Biochemist: The target is a bacterial toxin of the BrnT family, and the binder is a nanobody.

Target sequence: MKEIIFEWDENKNQLNKVKHRIDFEEAKTVFYDDDAILFDDPDHSLEEERFLILGITEHDKLCIVSHCYRGEDNIIRIISARKATKNETKTYIRFAGGGRL

Starting nanobody: QVQLVESGGRLVQTGGSLRLSCAASGDTSRLRKMGWFRQAPGKEREFVAAINLVLDYTYYADSVAGRFTISRDNAKNTVALQMNSLKPEDTAIYYCAARKRDYQGPSIIYWGQGTQVTVSS

Computed backbone of the complex, before any changes:
């Protein structure tokens, strides 16, 4: 099984820290949330297929992380990250758990 | 690395109430969910209730919804299961479980030893 590798543009990381108070090192931890929800992002998929993942970071923030895949789908490129809205929080809660721990 | 100890299981009459408690100790950092499962004789272990420790979101098996309430005490690393309107079908060994998140691999589930609940007619 191939190792998952995270990458990003460091200038975008710094801008994201200023704008959203979330850096991409924290954002990548969403990919380890057992209850994370993956969505297609059709609004941003004209040039490159983009996805959104909704999950809780290691610092207990519910975030949505925009990303795409590179390489042989073993490289995740983080594009942006922000805190979830109230509606996104409701979505996360609705689909989390499912009769499981 | 994490130890879970249940308490409160006993014999109660139909229609009665009972409160179970589960205390977590050891390295409780990054516990993200805690919950309860139960196993009746001759049956598979089934989910009862859980709480997401980050969002305080709770969820329940259909069979207990409206009768059971899971809650937490943040100061004591303890979750509780309040069981009301108990039925003989609720008779089981109740197990506490906790999910600890690992940022380098799969999350880990810890289990308690169980506490017996018996509901008599």
């Amino acid at each position: 099984m191939k190792e998952i590798i995270f990458e990003w543009d460091e200038n975008k990381n710094q801008l994201n820290k200023v704008k959203h108070r979330i850096d991409f090192e924290e954002a990548k931890t969403v990919f380890y949330d057992d209850d994370a929800i993956l969505f297609d992002d059709p609004d941003h998929s004209l040039e490159e297929e983009r996805f959104l993942i909704l999950g809780i970071t290691e610092h207990d923030k519910l975030c949505i992380v925009s990303h795409c895949y590179r390489g042989e789908d073993n490289i995740i490129r983080i594009i942006s990250a922000r805190k979830a809205t109230k509606n996104e929080t409701k979505t996360y809660i609705r689909f989390a758990g499912g009769g499981r721990l | 690395q994490v130890q879970l100890v249940e308490s409160g299981g006993r014999l109660v009459q139909t229609g009665g109430s009972l409160r179970l408690s589960c205390a977590a100790s050891g390295d409780t950092s990054r516990l993200r969910k805690m919950g309860w499962f139960r196993q009746a004789p001759g049956k598979e272990r089934e989910f009862v209730a859980a709480i997401n420790l980050v969002l305080d979101y709770t969820y329940y098996a259909d069979s207990v919804a409206g009768r059971f309430t899971i809650s937490r005490d943040n100061a004591k690393n303890t979750v509780a299961l309040q069981m009301n309107s108990l039925k003989p079908e609720d008779t089981a060994i109740y197990y506490c479980a906790a999910r600890k998140r690992d940022y380098q691999g799969p999350s880990i589930i810890y289990w308690g030893q169980g506490t017996q609940v018996t509901v008599s007619s």

Numbering runs sequentially along each chain, with no antibody scheme. Where is the site?

Structural biologist: It spans the target's helical Thr29, Tyr32, Tyr92, Ile93 and Ala96, strand residues around Ile56 and Asp60, loops bearing Asp33 to Asp35 and Glu58, and the tail ending in Arg100 and Leu101. All structures and outcomes here are computed, so real binding may differ.

Biochemist: Binder Val54 in CDR2 rests against target Ile56 and Asp60, and Ser107 in CDR3 hydrogen-bonds to target Asp34. What does V54I/S107G do?

Structural biologist: It is expected to reduce affinity sharply. Ile54 keeps both neighbors, but Gly107 loses the hydrogen bond, and binder Tyr59 loses its bond to the target's Arg100 backbone. Either edit could be responsible.

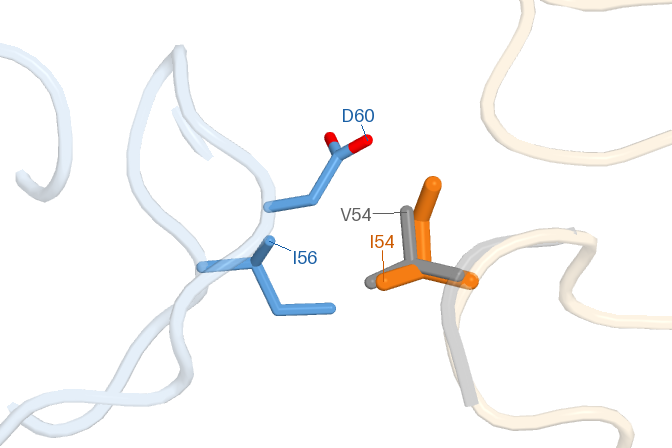
V54I beside target Ile56 and Asp60, with the old side chain gray, the new one orange and target residues blue. Throughout, dashed lines are the polar contacts of just the one model drawn; the text counts only contacts that most of the models share.

Biochemist: And R32H/S107N? Binder Arg32 in CDR1 forms a salt bridge with target Asp60 and bonds to the Glu58 backbone.

Structural biologist: This candidate is expected to reduce affinity. His32 only leans on target Ile56, while Asn107 preserves serine's bond to Asp34. Losing a positive charge on this acidic surface is a plausible cause, though the pair doesn't isolate it.

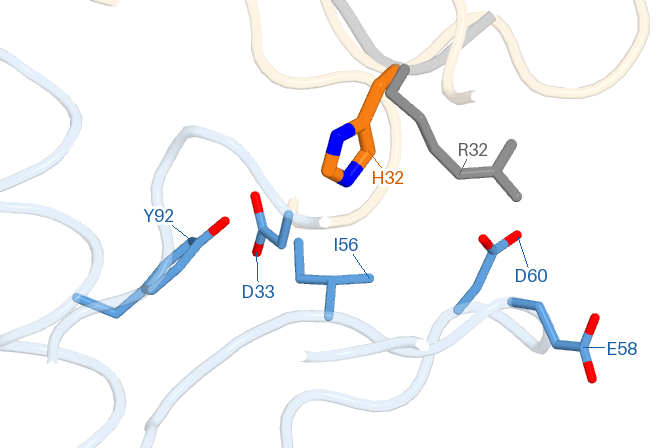
R32H with target Ile56, Glu58 and Asp60.

Biochemist: Binder Arg101 in CDR3 bonds to the target's Tyr32 backbone and lies against Asp33. What about R101T?

Structural biologist: That is expected to enhance affinity, and it becomes the working design. Thr101 only grazes target Tyr32, but binder Tyr103 now packs against that ring. Removing the long side chain may let CDR3 settle better.

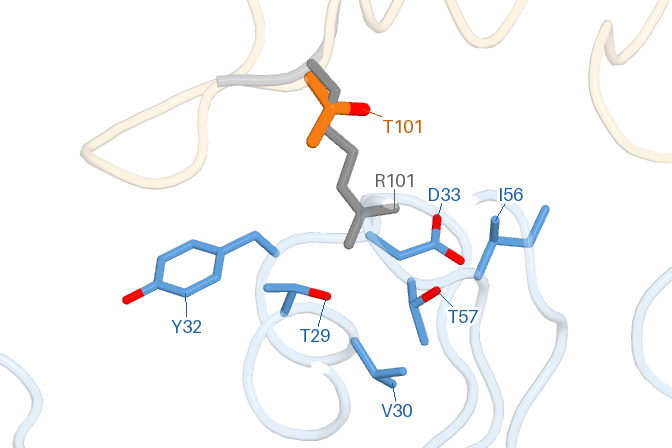
R101T with target Tyr32 and Asp33.

Biochemist: How does N52H fare? Binder Asn52 in CDR2 just brushes target Ile56 and Tyr92.

Structural biologist: Predicted affinity is about unchanged, so it isn't kept. His52 is also peripheral. Binder Lys33 gains two hydrogen bonds to the target backbone while Arg32 and Tyr59 each lose one, perhaps an even trade.

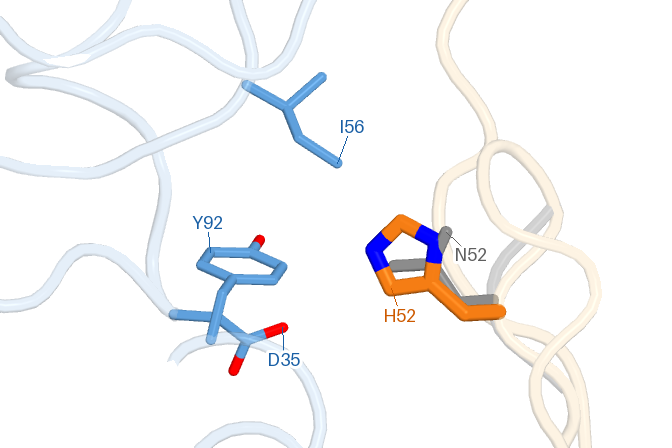
N52H near target Asp35, Ile56 and Tyr92.

Biochemist: Binder Tyr57 in CDR2 sits against target Tyr92, Ile93 and Ala96. What happens with Y57F?

Structural biologist: The edit is expected to enhance affinity and joins the working design. Phe57 keeps all three contacts. This helix face is largely nonpolar, so it probably suits a ring with no hydroxyl to strip of water.

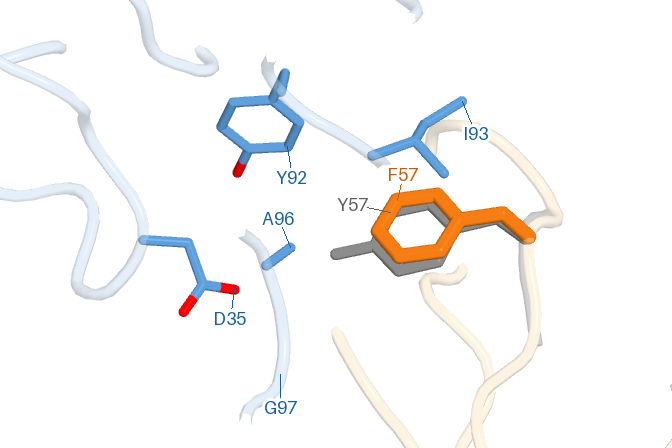
Y57F against target Tyr92, Ile93 and Ala96.

Biochemist: What about N52H/T101P, where both old residues touch the target only lightly?

Structural biologist: Together they are expected to enhance affinity, and both are carried forward. His52 stays marginal and Pro101 has no lasting contact. Binder Arg32 trades target Glu58 and Asp60 for a salt bridge to Asp33 and packing on Ile56. Binder Lys33 shifts a backbone bond from target Leu101 to Ala96. Proline may stiffen CDR3, but it is never tried alone.

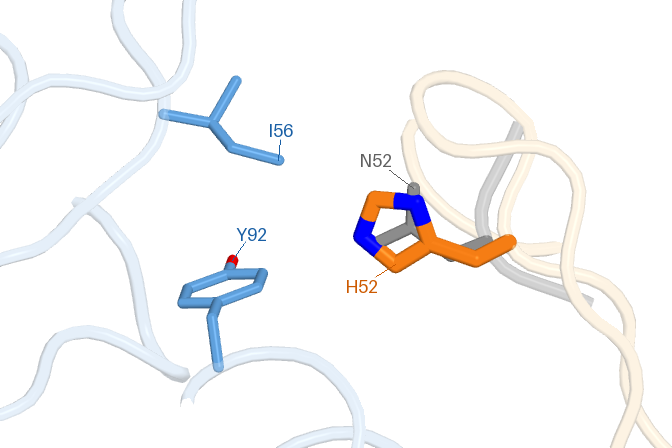
N52H near target Ile56 and Tyr92.

Biochemist: Binder Tyr103 in CDR3 lies on target Thr29 and Glu58. Does Y103F matter?

Structural biologist: Affinity is expected to hold about steady, and the working design stands. Phe103 retains both contacts and adds target Thr57, suggesting the hydroxyl is dispensable.

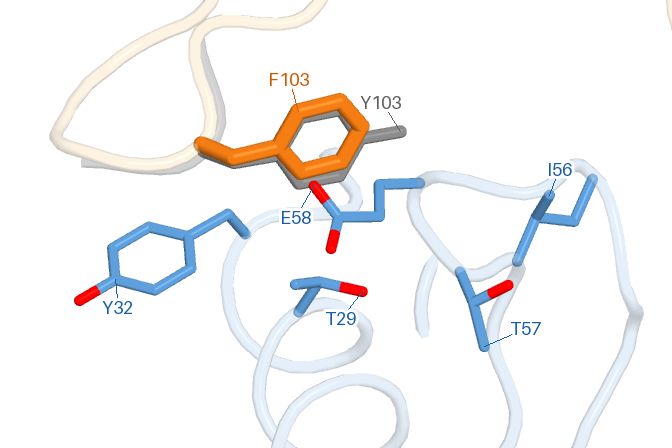
Y103F with target Thr29, Thr57 and Glu58.

Biochemist: And R32S, with binder Arg32 now engaging target Asp33 and Ile56?

Structural biologist: It is expected to reduce affinity. Ser32 makes no stable contact, presumably lacking both the reach and the charge to pair with an aspartate.

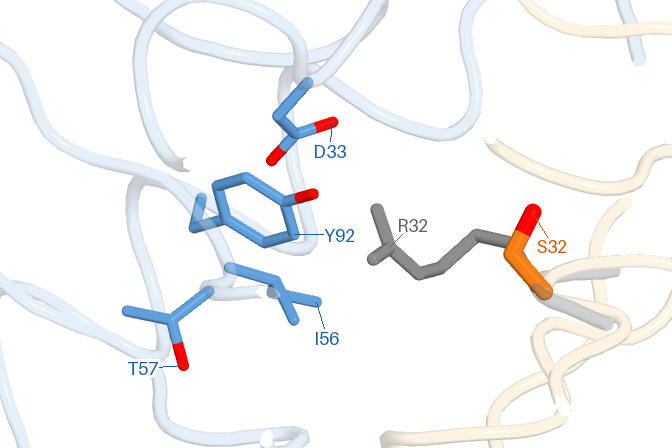
R32S with target Asp33 and Ile56.

Biochemist: What if Y103P replaces the binder ring lying on target Thr29 and Glu58?

Structural biologist: Expect reduced affinity. Pro103 merely skims target Tyr32, and binder Arg30 loses its salt bridge to Glu58. Proline probably cannot cover the surface that either aromatic ring does.

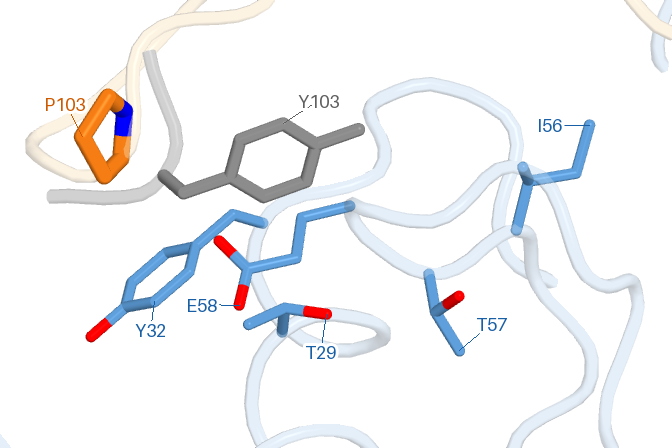
Y103P with target Thr29, Tyr32 and Glu58.

Biochemist: Binder Arg30 in CDR1 holds target Glu58 by that salt bridge and a backbone hydrogen bond. How about R30G/Y103F?

Structural biologist: Little change in affinity is expected, and neither edit is kept. Gly30 loses contact while Phe103 packs as tyrosine did. Since Y103F alone is neutral, that salt bridge seems to add little.

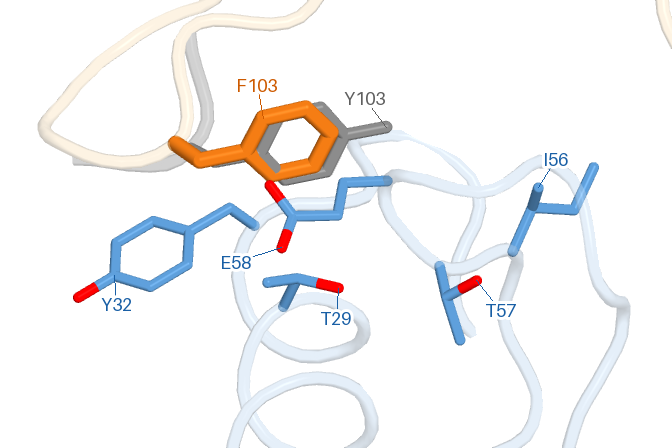
Y103F, from the R30G/Y103F candidate, with target Thr29 and Glu58.

Biochemist: What does F57G/S107H do? Binder Phe57 covers target Ile93 and Ala96, and Ser107 bonds to target Asp34.

Structural biologist: It is expected to reduce affinity greatly. His107 keeps the bond, but Gly57 scarcely reaches Ile93, and binder Tyr59 slides from the target's tail toward the helix. The missing ring is the likelier cause, although two things change.

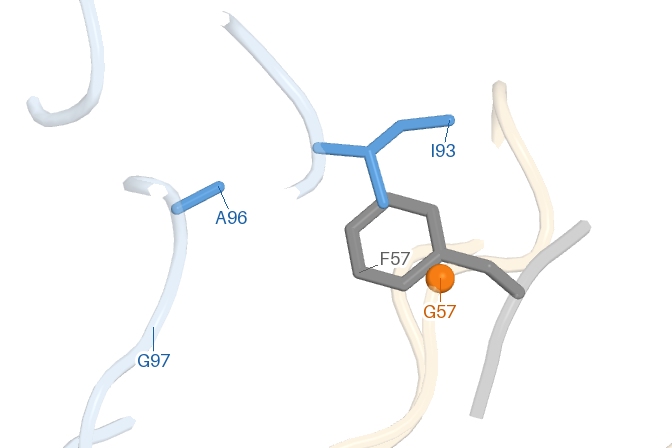
F57G with target Ile93 and Ala96.

Biochemist: And F57L alone, at that same helix contact?

Structural biologist: A large reduction in affinity is expected. Leu57 touches target Ile93 but not Ala96, and binder Tyr59 lets go of target Arg100. Being hydrophobic seems insufficient; a broad, flat ring may also keep Tyr59 in place.

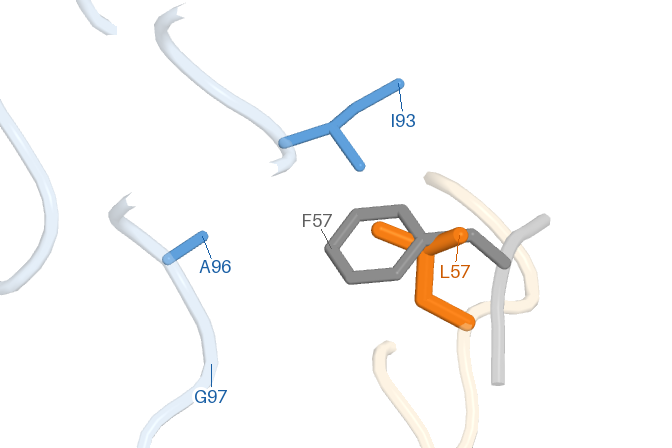
F57L with target Ile93 and Ala96.

Biochemist: Binder Gln104 in CDR3 only grazes target Tyr32. What comes of Q104N?

Structural biologist: It is expected to leave affinity much as it is, so glutamine stays. Asn104 makes the same faint contact, as might be expected of a similar amide at the edge.

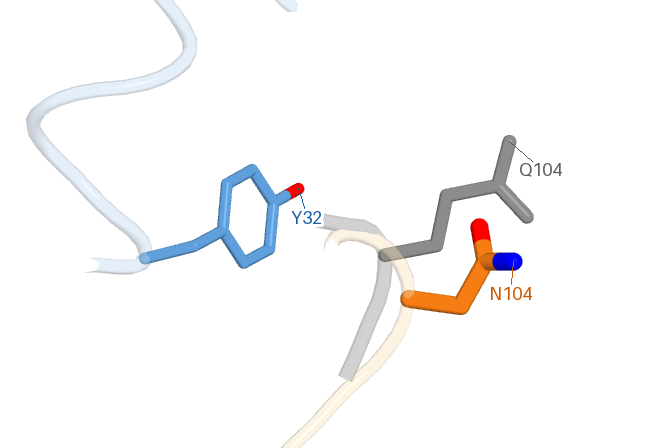
Q104N near target Tyr32.

Biochemist: And Q104W at that position?

Structural biologist: Tryptophan is expected to reduce affinity. It finds no steady partner on the target. Losing so faint a contact doesn't explain the result, though the bulk may disturb the loop.

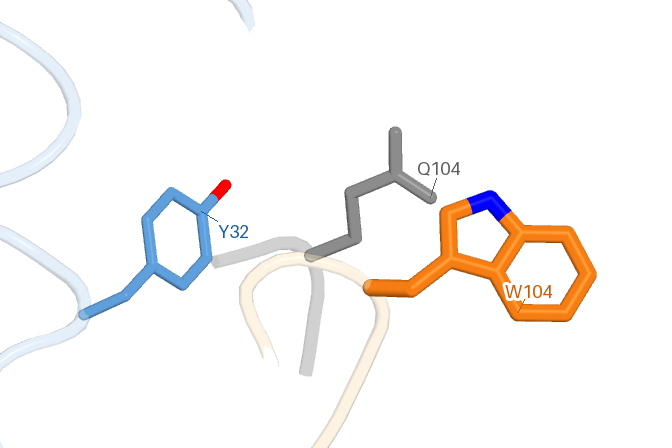
Q104W near target Tyr32.

Biochemist: Binder Lys33 in CDR1 pairs with target Asp35, bonds to the Ala96 backbone and lies against Leu101. What about K33F/Y103V, which also changes the ring on target Thr29 and Glu58?

Structural biologist: That candidate is expected to reduce affinity severely. Phe33 touches only target Gly98, and Val103 hardly meets Tyr32. Binder Leu55 and Phe57 lose some packing too. A salt bridge and an aromatic contact vanish together, so their shares are unclear.

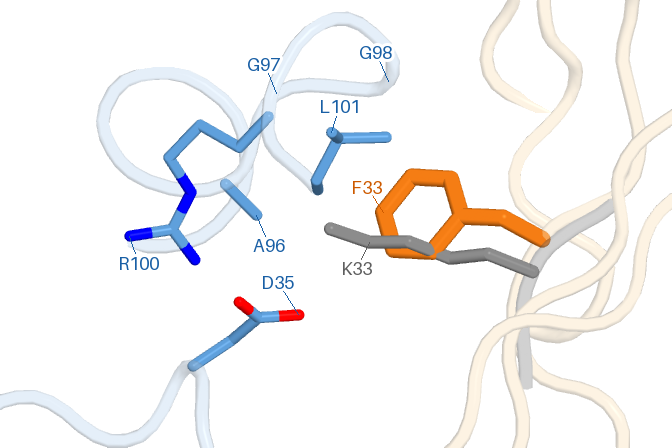
K33F with target Asp35, Ala96, Gly98 and Leu101.

Biochemist: How does H52I/V54I do? Binder His52 brushes target Ile56 and Tyr92, while Val54 contacts Ile56 and Asp60.

Structural biologist: Affinity is expected to fall steeply. Ile52 reaches target Ala96 and Ile54 keeps valine's partners, but binder Leu55 comes off Ile56 and Phe57 off Ala96. CDR2 may be crowded. Both candidates with V54I fare poorly, though neither isolates it.

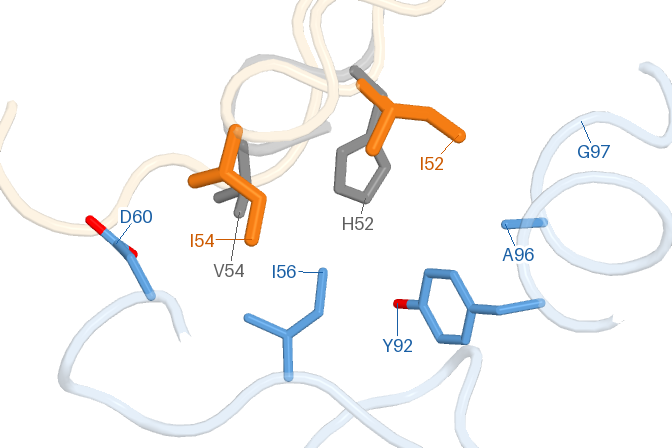
H52I/V54I with target Ile56, Asp60, Tyr92 and Ala96.

Biochemist: What about K33R, given that lysine's contacts with target Asp35, Ala96 and Leu101?

Structural biologist: It is expected to reduce affinity. Arg33 keeps all three but comes close to target Arg100, and binder Tyr59 loses contact with target Gly99. Repulsion between the two arginines is a likely reason.

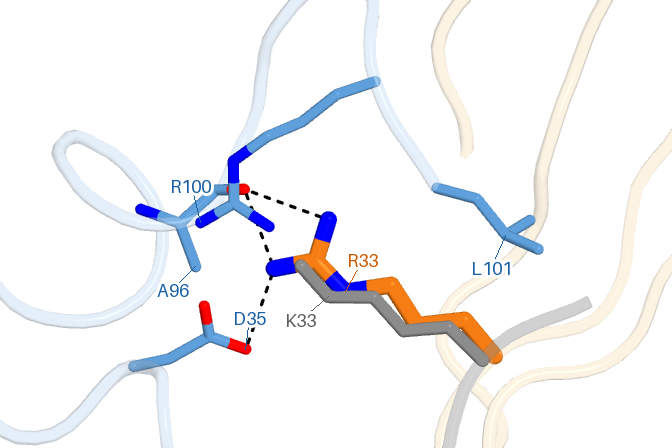
K33R with target Asp35, Ala96, Arg100 and Leu101.

Biochemist: And R30Y/A97S? Binder Arg30 pairs with target Glu58, and Ala97 in CDR3 is just within reach of target Leu101.

Structural biologist: No real shift in affinity is expected, so the working design remains. Tyr30 rests on Glu58 without a salt bridge, and Ser97 stays marginal. Position 30 again looks tolerant.

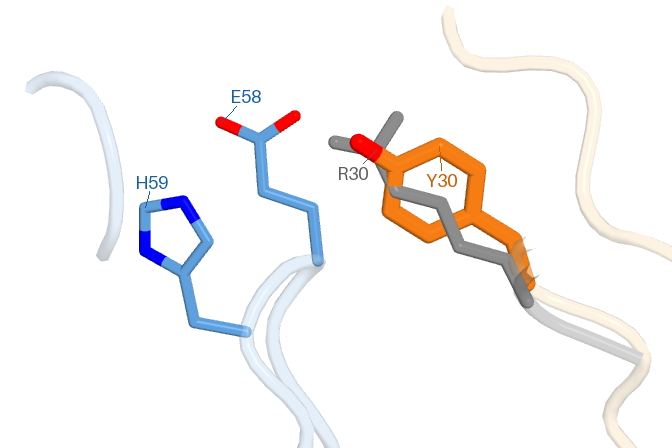
R30Y with target Glu58 and His59.

Biochemist: Binder Arg99 in CDR3 forms a salt bridge with target Asp34, and both packs and hydrogen-bonds with Leu101, close to the like-charged Arg100. What does R99F do?

Structural biologist: It is expected to reduce affinity substantially. Phe99 retains only the Leu101 packing, and binder Phe47 and Tyr59 lose target Gly99. Arginine's polar links apparently outweigh any repulsion and may help pin the tail.

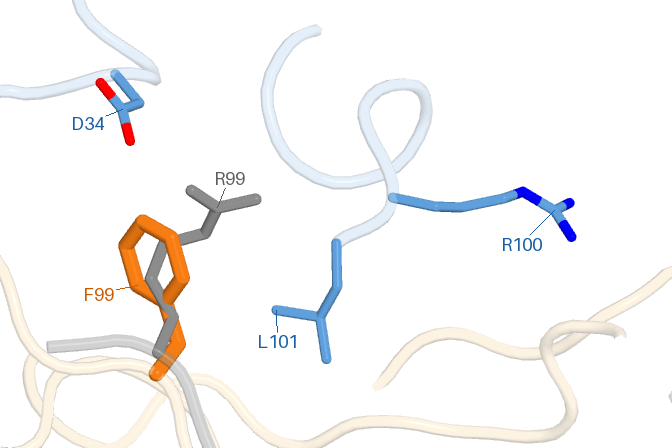
R99F with target Asp34, Arg100 and Leu101.

Biochemist: Which design comes out best overall?

Structural biologist: The one carrying N52H/Y57F/R101P relative to the start. These edits are expected to enhance affinity greatly, and the interface is predicted with confidence.

Final nanobody: QVQLVESGGRLVQTGGSLRLSCAASGDTSRLRKMGWFRQAPGKEREFVAAIHLVLDFTYYADSVAGRFTISRDNAKNTVALQMNSLKPEDTAIYYCAARKPDYQGPSIIYWGQGTQVTVSS

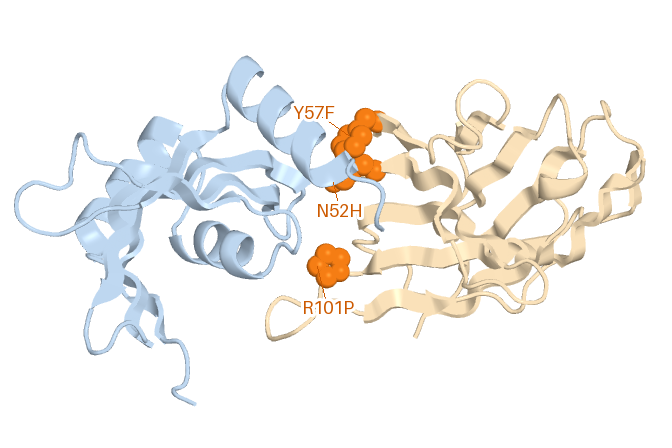
The whole final complex, with the target pale blue, the binder pale orange and side chains that differ from the start as orange spheres.

Biochemist: So what does this target want from a binder?

Structural biologist: The predictions favor positive charges facing its three consecutive aspartates: binder Arg32 at Asp33, Arg99 at Asp34 and Lys33 at Asp35. They favor aromatic rings at binder position 57, preferably phenylalanine, against target Ile93 and Ala96, and at 103, tyrosine or phenylalanine, over Thr29 and Glu58. Binder position 101 does better with a compact residue than with arginine, while 30 is permissive.

The best design also keeps binder Val54 and Leu55 on target Ile56, Ser107 bonded to Asp34, and Phe37, Phe47 and Tyr59 along the tail, though none is tested singly. The predictions argue against removing the charges at binder positions 32 or 99, putting arginine at 33, replacing the rings at 57 or 103 with nonaromatic residues, or placing tryptophan at 104. Added bulk at 54 is also suspect.